# Designing a minibinder for ribonuclease P protein

The target was the ribonuclease P protein component from a Calditrichota bacterium.

Target sequence: MDNRPAKRFKLPRSIMIKKSGDIKYLLSRGKKISGPTVNLYLRTASEIGVAVLTPKRIGKAYQRNKMKRLIREIYRKNPTWFSGKKVIFLIKRLNADYAGLEREIGQMVQQR

Starting binder: EESEEEELEKFVSNGEEIFKEMGFGNIDDKFAKKLMAIYEKAKKKGDKDKIEKYLLVLILYLFGDDEDEDEILKEVKEILKEEQ

Here is the predicted structure of the unmutated complex.
Amino acid sequence: MDNRPAKRFKLPRSIMIKKSGDIKYLLSRGKKISGPTVNLYLRTASEIGVAVLTPKRIGKAYQRNKMKRLIREIYRKNPTWFSGKKVIFLIKRLNADYAGLEREIGQMVQQR
Amino acid sequence: EESEEEELEKFVSNGEEIFKEMGFGNIDDKFAKKLMAIYEKAKKKGDKDKIEKYLLVLILYLFGDDEDEDEILKEVKEILKEEQ
Repeated sequence: MDNRPAKRFKLPRSIMIKKSGDIKYLLSRGKKISGPTVNLYLRTASEIGVAVLTPKRIGKAYQRNKMKRLIREIYRKNPTWFSGKKVIFLIKRLNADYAGLEREIGQMVQQR
Repeated sequence: EESEEEELEKFVSNGEEIFKEMGFGNIDDKFAKKLMAIYEKAKKKGDKDKIEKYLLVLILYLFGDDEDEDEILKEVKEILKEEQ
């Protein structure tokens, strides 16, 4: 049944933000960077972590899951963008344009 | 600015901004509606621990990973029973 790595949706636990406390901390003390499609909340941290939040209002589950996969792929392919950080991606609307999303996020990361 | 009270205020401000940004004034989910009402009651009472907890659970329930939805829903249901 499980064909490691669980169809690419089961990232190592050490990378995923596992506790609600980490999310609270990032939303309260993290740096917010807003973009047209996504907001970032990020902070330098000794333990890295990533969460992708996809509000139910933006679309149906399969549409939101597609956005999560695109964001996770962008995260995976650009390891230097988030080195040493915990990050939350808040997806504000559906946009399945991988190249456009990658460009948007890359520009946001280059902001201080 | 670095106090725990300032941290809570920023968390509440940022969390509620997310709700406004995403238009959750018309939530069609009965558990989310009940939890929102309980959250608002905690705000009126000034119960900082409950304000923080319930806002975070709302965020996780409404915006969280679909794969964790059952776990988050259990937490929501526990809160709703506790606050009866």

All structures and outcomes described here were computed, and none was verified by measurement.

## Binder helix 1 beside target Ser28 and Arg29

The first candidate carried K10N, replacing a helix 1 lysine that rested against target Ser28. Predicted target engagement was comparable to that of the starting design, which remained the reference, meaning the best design so far. Asn10 kept the contact and hydrogen-bonded to the Ser28 backbone, but binder Leu56 lost target Ile23, perhaps offsetting any gain.

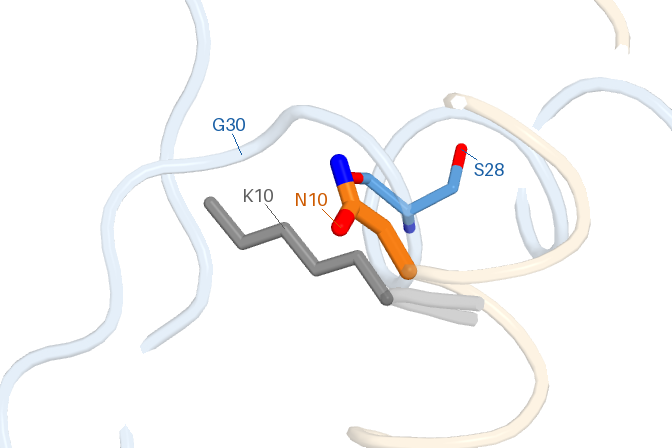
K10N near target Ser28 and Gly30, with the old side chain gray, the new one orange and target residues blue. These views use one predicted model apiece and draw its polar contacts as dashes; the description keeps to bonds found in a majority of the models.

E7A removed a helix 1 glutamate that formed a salt bridge with target Arg29, while E82A changed a helix 4 residue with no lasting target contact. The pair was expected to raise affinity and became the reference. Ala7 still touched Arg29, binder Glu2 gained a bridge to target Arg43, and binder Glu21 lost its bridge to target Lys92. The Glu7 bridge seemed dispensable, although neither substitution was tested alone.

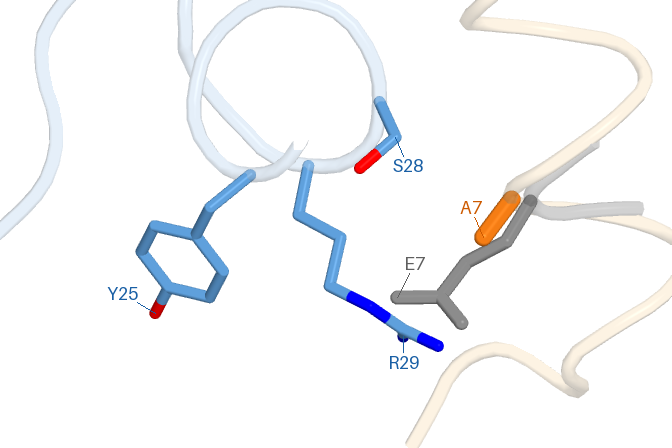
E7A near target Tyr25, Ser28 and Arg29.

## Binder helix 3 along target Leu53 to Lys56

The next candidate combined E17R, Y61F, F63K and D66E. Binder Glu17 and Asp66 had paired with target Lys32 and Arg64, respectively, and the Tyr61 backbone had bonded to target Lys56. Binder Phe63 had covered target Leu53 and Pro55 while bonding backbone to backbone with Thr54. Grafting these onto the reference greatly loosened its predicted grip. Of those contacts only Leu53 remained, and binder Arg17 faced the like-charged Lys32. Lost contacts and repulsion probably both contributed.

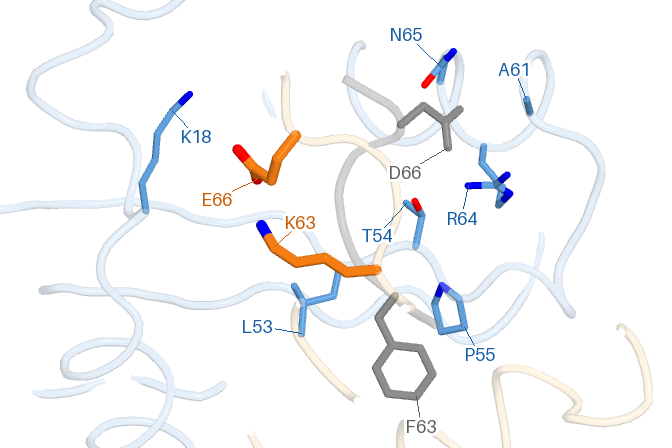
F63K and D66E near target Leu53, Thr54, Pro55 and Arg64.

I18Q, G23E, L60N and F63H also came together. Apart from Phe63's contacts, binder Ile18 had touched target Leu27 and Leu90, Gly23 had grazed target Arg57, and Leu60 had met target Ser20. According to the prediction, this binder was worse at holding the target. Gln18 lost Leu27 and Glu23 made no stable contact, though Asn60 bonded to Ser20 and His63 retained Phe63's neighbours. Making hydrophobic positions polar may have cost more than hydrogen bonding returned.

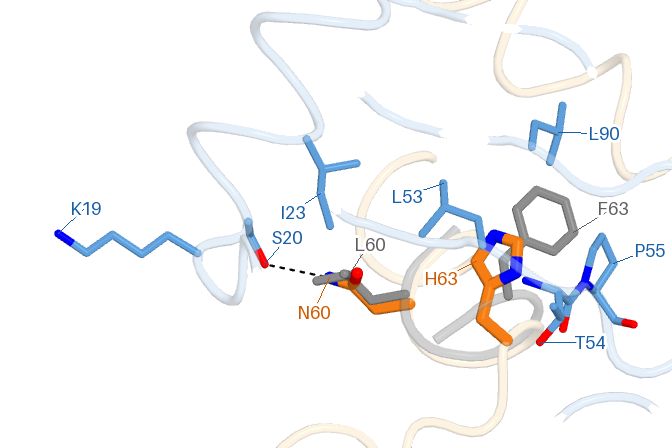
F63H and L60N near target Ser20, Leu53, Thr54 and Pro55.

Another candidate joined F63N and D66Y to K10S and N14Y, where binder Lys10 had contacted target Ser28 and Gly30, and Asn14 had bonded to the target's Leu27 backbone. By the model's reckoning, it was a far weaker binder than the reference. It could not be placed reliably on the target, so no contacts were available to explain the loss.

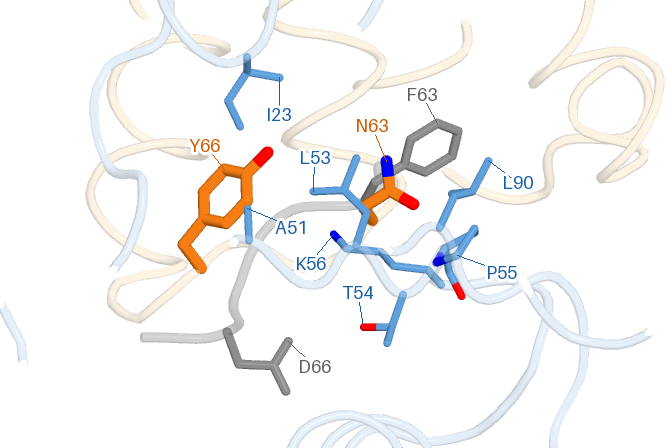
F63N and D66Y with target Leu53, Thr54, Pro55 and Lys56.

## Binder helix 1 over target Leu27

S3K changed a loop serine that brushed target Arg29, and the accompanying F11Y changed a ring lying against target Lys24, Leu27 and Ser28. Together they appeared to impair modelled binding severely. Tyr11 kept those neighbours, Lys3 found no steady partner, and binder Glu2 lost its bonds to target Arg29 and Arg43, suggesting a loosened N-terminus.

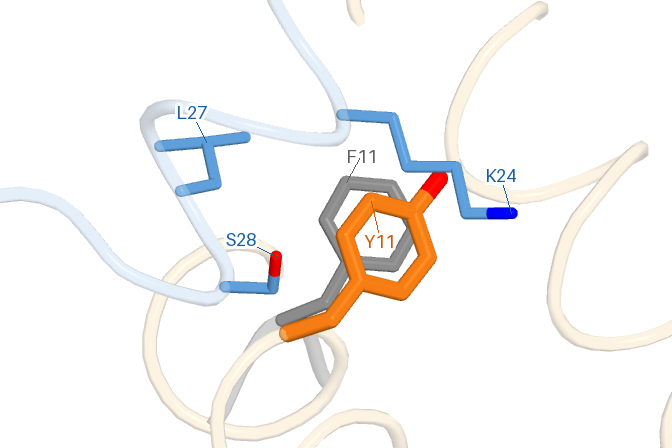
F11Y near target Lys24, Leu27 and Ser28.

F11Y was then tried alone, adding a hydroxyl to that same ring. Its computed effect was to reduce target engagement, though less than with S3K. The ring's partners were unchanged, but binder Glu2 lost its backbone bond to target Arg29 and its bridge to Arg43. The hydroxyl may have shifted how the helix sat.

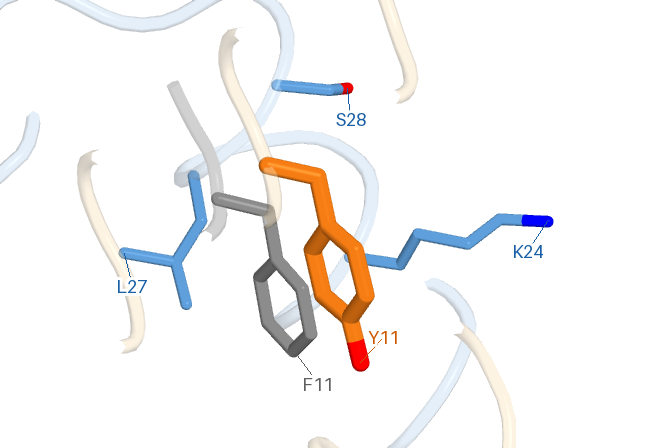
F11Y beside target Lys24, Leu27 and Ser28.

I18M exchanged the branched helix 1 side chain on target Leu27 and Leu90 for an unbranched one. It was expected to raise affinity greatly and was carried into the reference. Met18 touched the same leucines, so the contacts alone did not explain the gain. Flexible methionine plausibly fitted them better while keeping the nonpolar character that glutamine lacked.

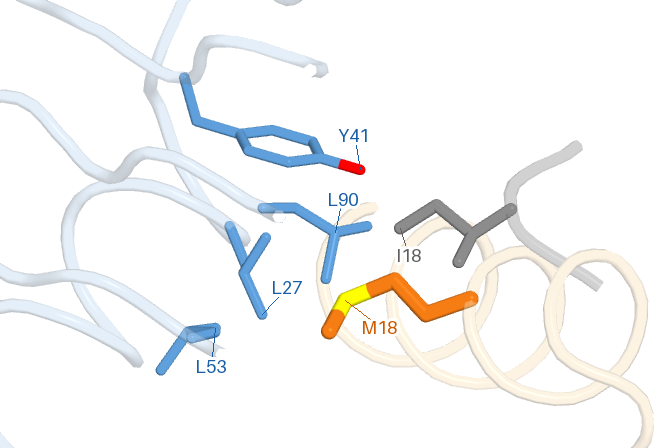
I18M near target Leu27, Tyr41, Leu53 and Leu90.

## Nonpolar side chains of binder helices 3 and 1

L60F enlarged a helix 3 leucine that only skimmed target Met16, Ser20 and Ile23. Adding it to the reference loosened the predicted grip. Phe60 pressed against target Lys19, Ser20 and Ile23, while binder Glu2 lost target Arg43. Accommodating the ring may have displaced other parts of the interface.

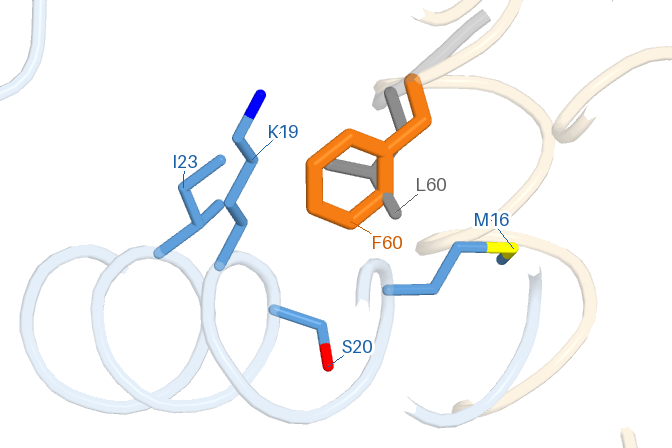
L60F near target Met16, Lys19, Ser20 and Ile23.

F63L replaced the phenylalanine that, in this reference, lay on target Pro55 and Leu90 and shared a backbone hydrogen bond with Thr54. The prediction made this binder worse at holding the target. Leu63 touched target Leu53 and Pro55 but lacked both Leu90 and the backbone bond. The ring probably helped position the main chain, a job that hydrophobicity alone could not do.

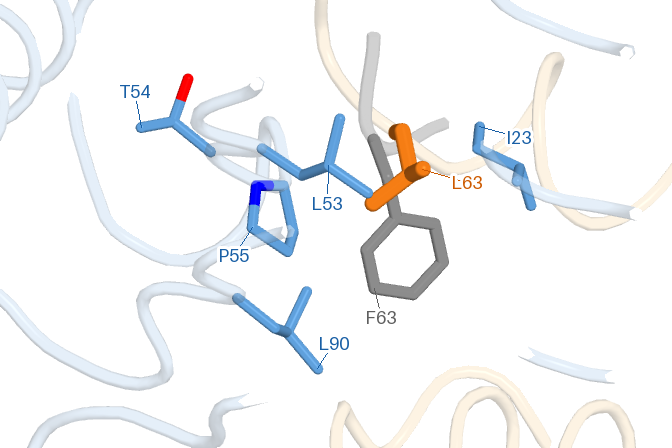
F63L near target Leu53, Thr54, Pro55 and Leu90.

F11W enlarged the ring resting on target Lys24, Leu27 and Ser28. By the model's reckoning, this variant bound far more weakly than the reference. Trp11 kept those partners, but binder Glu2 and Glu4 lost bonds to target Arg29, and Glu2 also lost target Arg43. As with tyrosine, extra bulk seemed to unsettle the N-terminus.

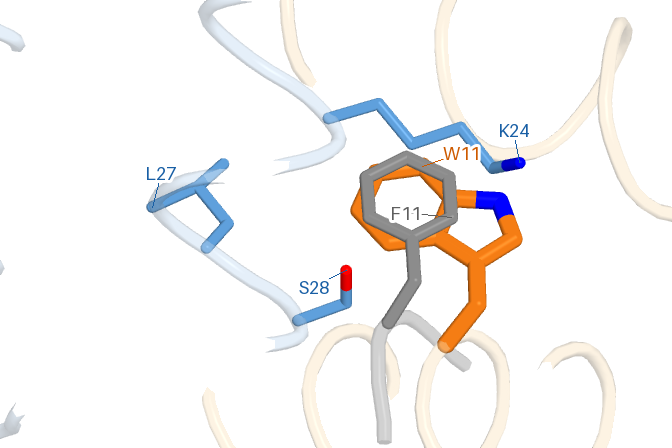
F11W near target Lys24, Leu27 and Ser28.

## The binder's ends and the target helix around Lys24

E2D, A7M, E17V and L56I were tested together. Binder Glu2 had engaged target Arg29 and Arg43, Ala7 had touched Arg29, Glu17 had paired with target Lys32, and Leu56 had covered target Ser20, Ile23 and Lys24. The set appeared to impair predicted binding sharply. Asp2 and Val17 made only glancing contacts, Met7 lay on target Lys24 and Ser28, and Ile56 kept only Ser20. Lost salt bridges and crowding at position 7 were both plausible causes.

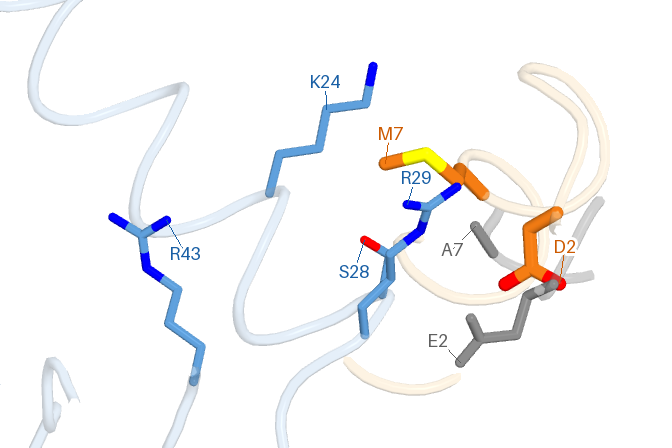
A7M and E2D near target Lys24, Ser28, Arg29 and Arg43.

K74E reversed the charge of a helix 4 residue without a persistent target partner. Computed engagement was comparable to the reference, which was retained. Glu74 found no partner either, suggesting that negative charge did little unless it reached a basic target residue.

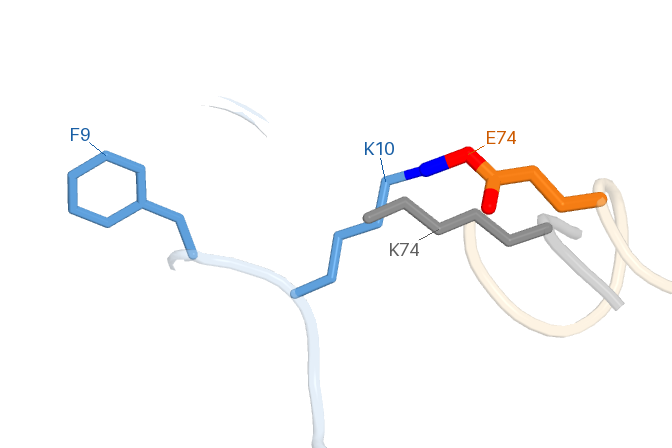
K74E with target Phe9 and Lys10.

A7W replaced the small alanine against target Arg29 with a bulky indole. It was expected to lower affinity greatly. Trp7 touched target Lys24, Ser28 and Arg29 and hydrogen-bonded to Ser28, yet binder Glu2 and Glu4 lost the same bonds as with F11W. The ring probably gained contacts at its neighbours' expense.

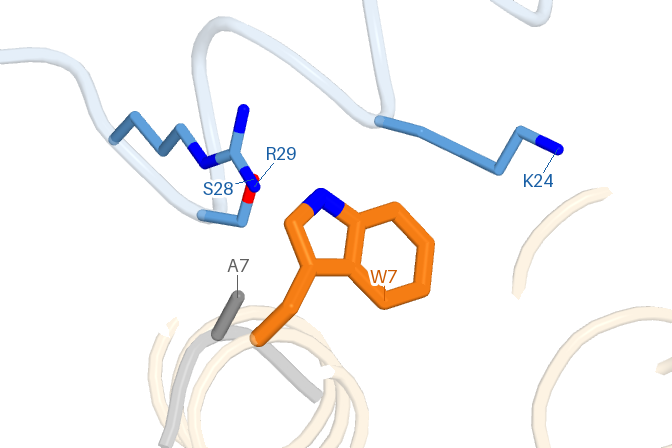
A7W near target Lys24, Ser28 and Arg29.

K10R, F11Y, G25A and E69S formed another candidate. Binder Lys10 had contacted target Ser28 and Gly30, Phe11 had occupied its usual patch, loop Gly25 had no stable contact, and Glu69 had paired with target Lys56. Grafting the set onto the reference loosened its modelled grip. Arg10 additionally reached target Arg29, Tyr11 kept its neighbours, and neither Ala25 nor Ser69 engaged the target. F11Y, already unfavorable alone, and the lost Lys56 bridge were likely contributors.

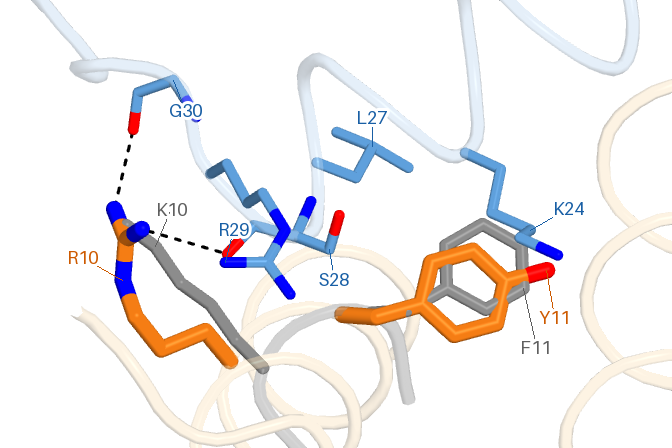
K10R and F11Y near target Lys24, Leu27, Ser28, Arg29 and Gly30.

L56I alone moved the branch point of the helix 3 side chain lying on target Ser20, Ile23 and Lys24. According to the prediction, the binder held the target less well. Ile56 missed Ile23, and binder Lys10 lost its bond to target Gly30. Leucine's shape apparently suited this surface better.

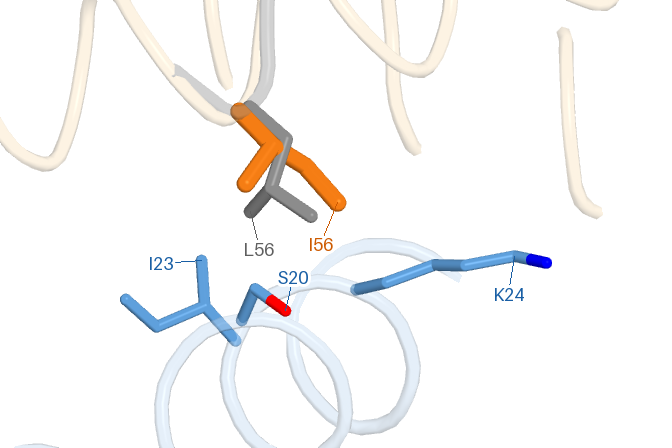
L56I near target Ser20, Ile23 and Lys24.

E2L and K10N were combined with E16D and I27T. Binder Glu2 had bridged to target Arg29 and Arg43, Lys10 had contacted target Ser28 and Gly30, and binder Glu16 and Ile27 had no steady target partners. By the model's reckoning, this was a stronger binder, and it became the reference. Leu2 kept the backbone bond to Arg29 and lay against that residue, Asn10 bonded to the Ser28 backbone, and Asp16 and Thr27 remained unengaged. Nonpolar contact may have replaced the salt bridges, but no single substitution could be credited, and K10N alone had earlier been neutral.

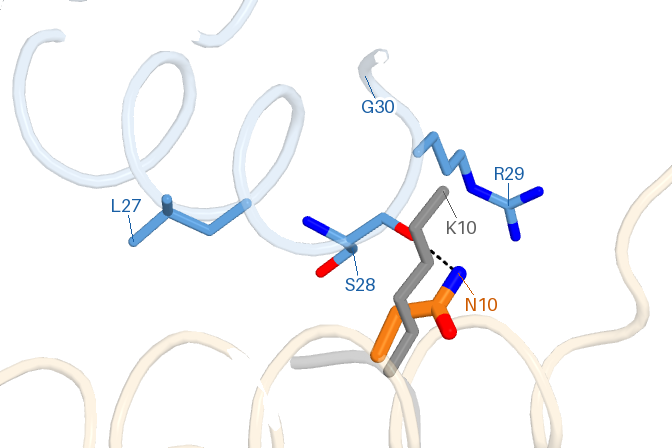
K10N near target Leu27, Ser28, Arg29 and Gly30.

## The whole interface

That candidate was the best overall, predicted to bind far better than the starting design. It carried E2L, E7A, K10N, E16D, I18M, I27T and E82A.

Final binder: ELSEEEALENFVSNGDEMFKEMGFGNTDDKFAKKLMAIYEKAKKKGDKDKIEKYLLVLILYLFGDDEDEDEILKEVKEILKAEQ

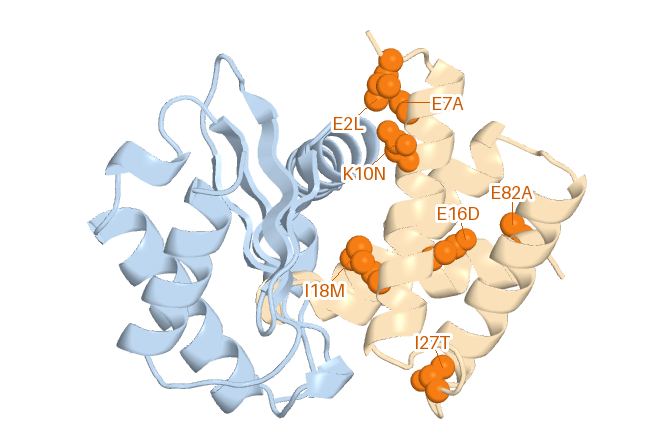
The final complex, with the target pale blue, the binder pale orange and side chains that differ from the start as orange spheres.

The predictions favored closely fitted nonpolar side chains: binder Met18 on target Leu27 and Leu90, Phe11 across target Lys24, Leu27 and Ser28, Leu56 at target Ser20, and Phe63 on target Leu53, Pro55 and Leu90, with its backbone bonded to Thr54. Beside target Arg29, they favored a small residue at binder position 7 and a backbone hydrogen bond from position 2. The best design also kept acidic Glu17, Asp66 and Glu69 opposite target Lys32, Arg64 and Lys56, although these were only ever changed in combinations.

The predictions disfavored extra bulk at binder positions 7, 11 and 60, isoleucine at 56, and every replacement tried for Phe63. A side chain that gained contacts locally often seemed to cost the binder others elsewhere.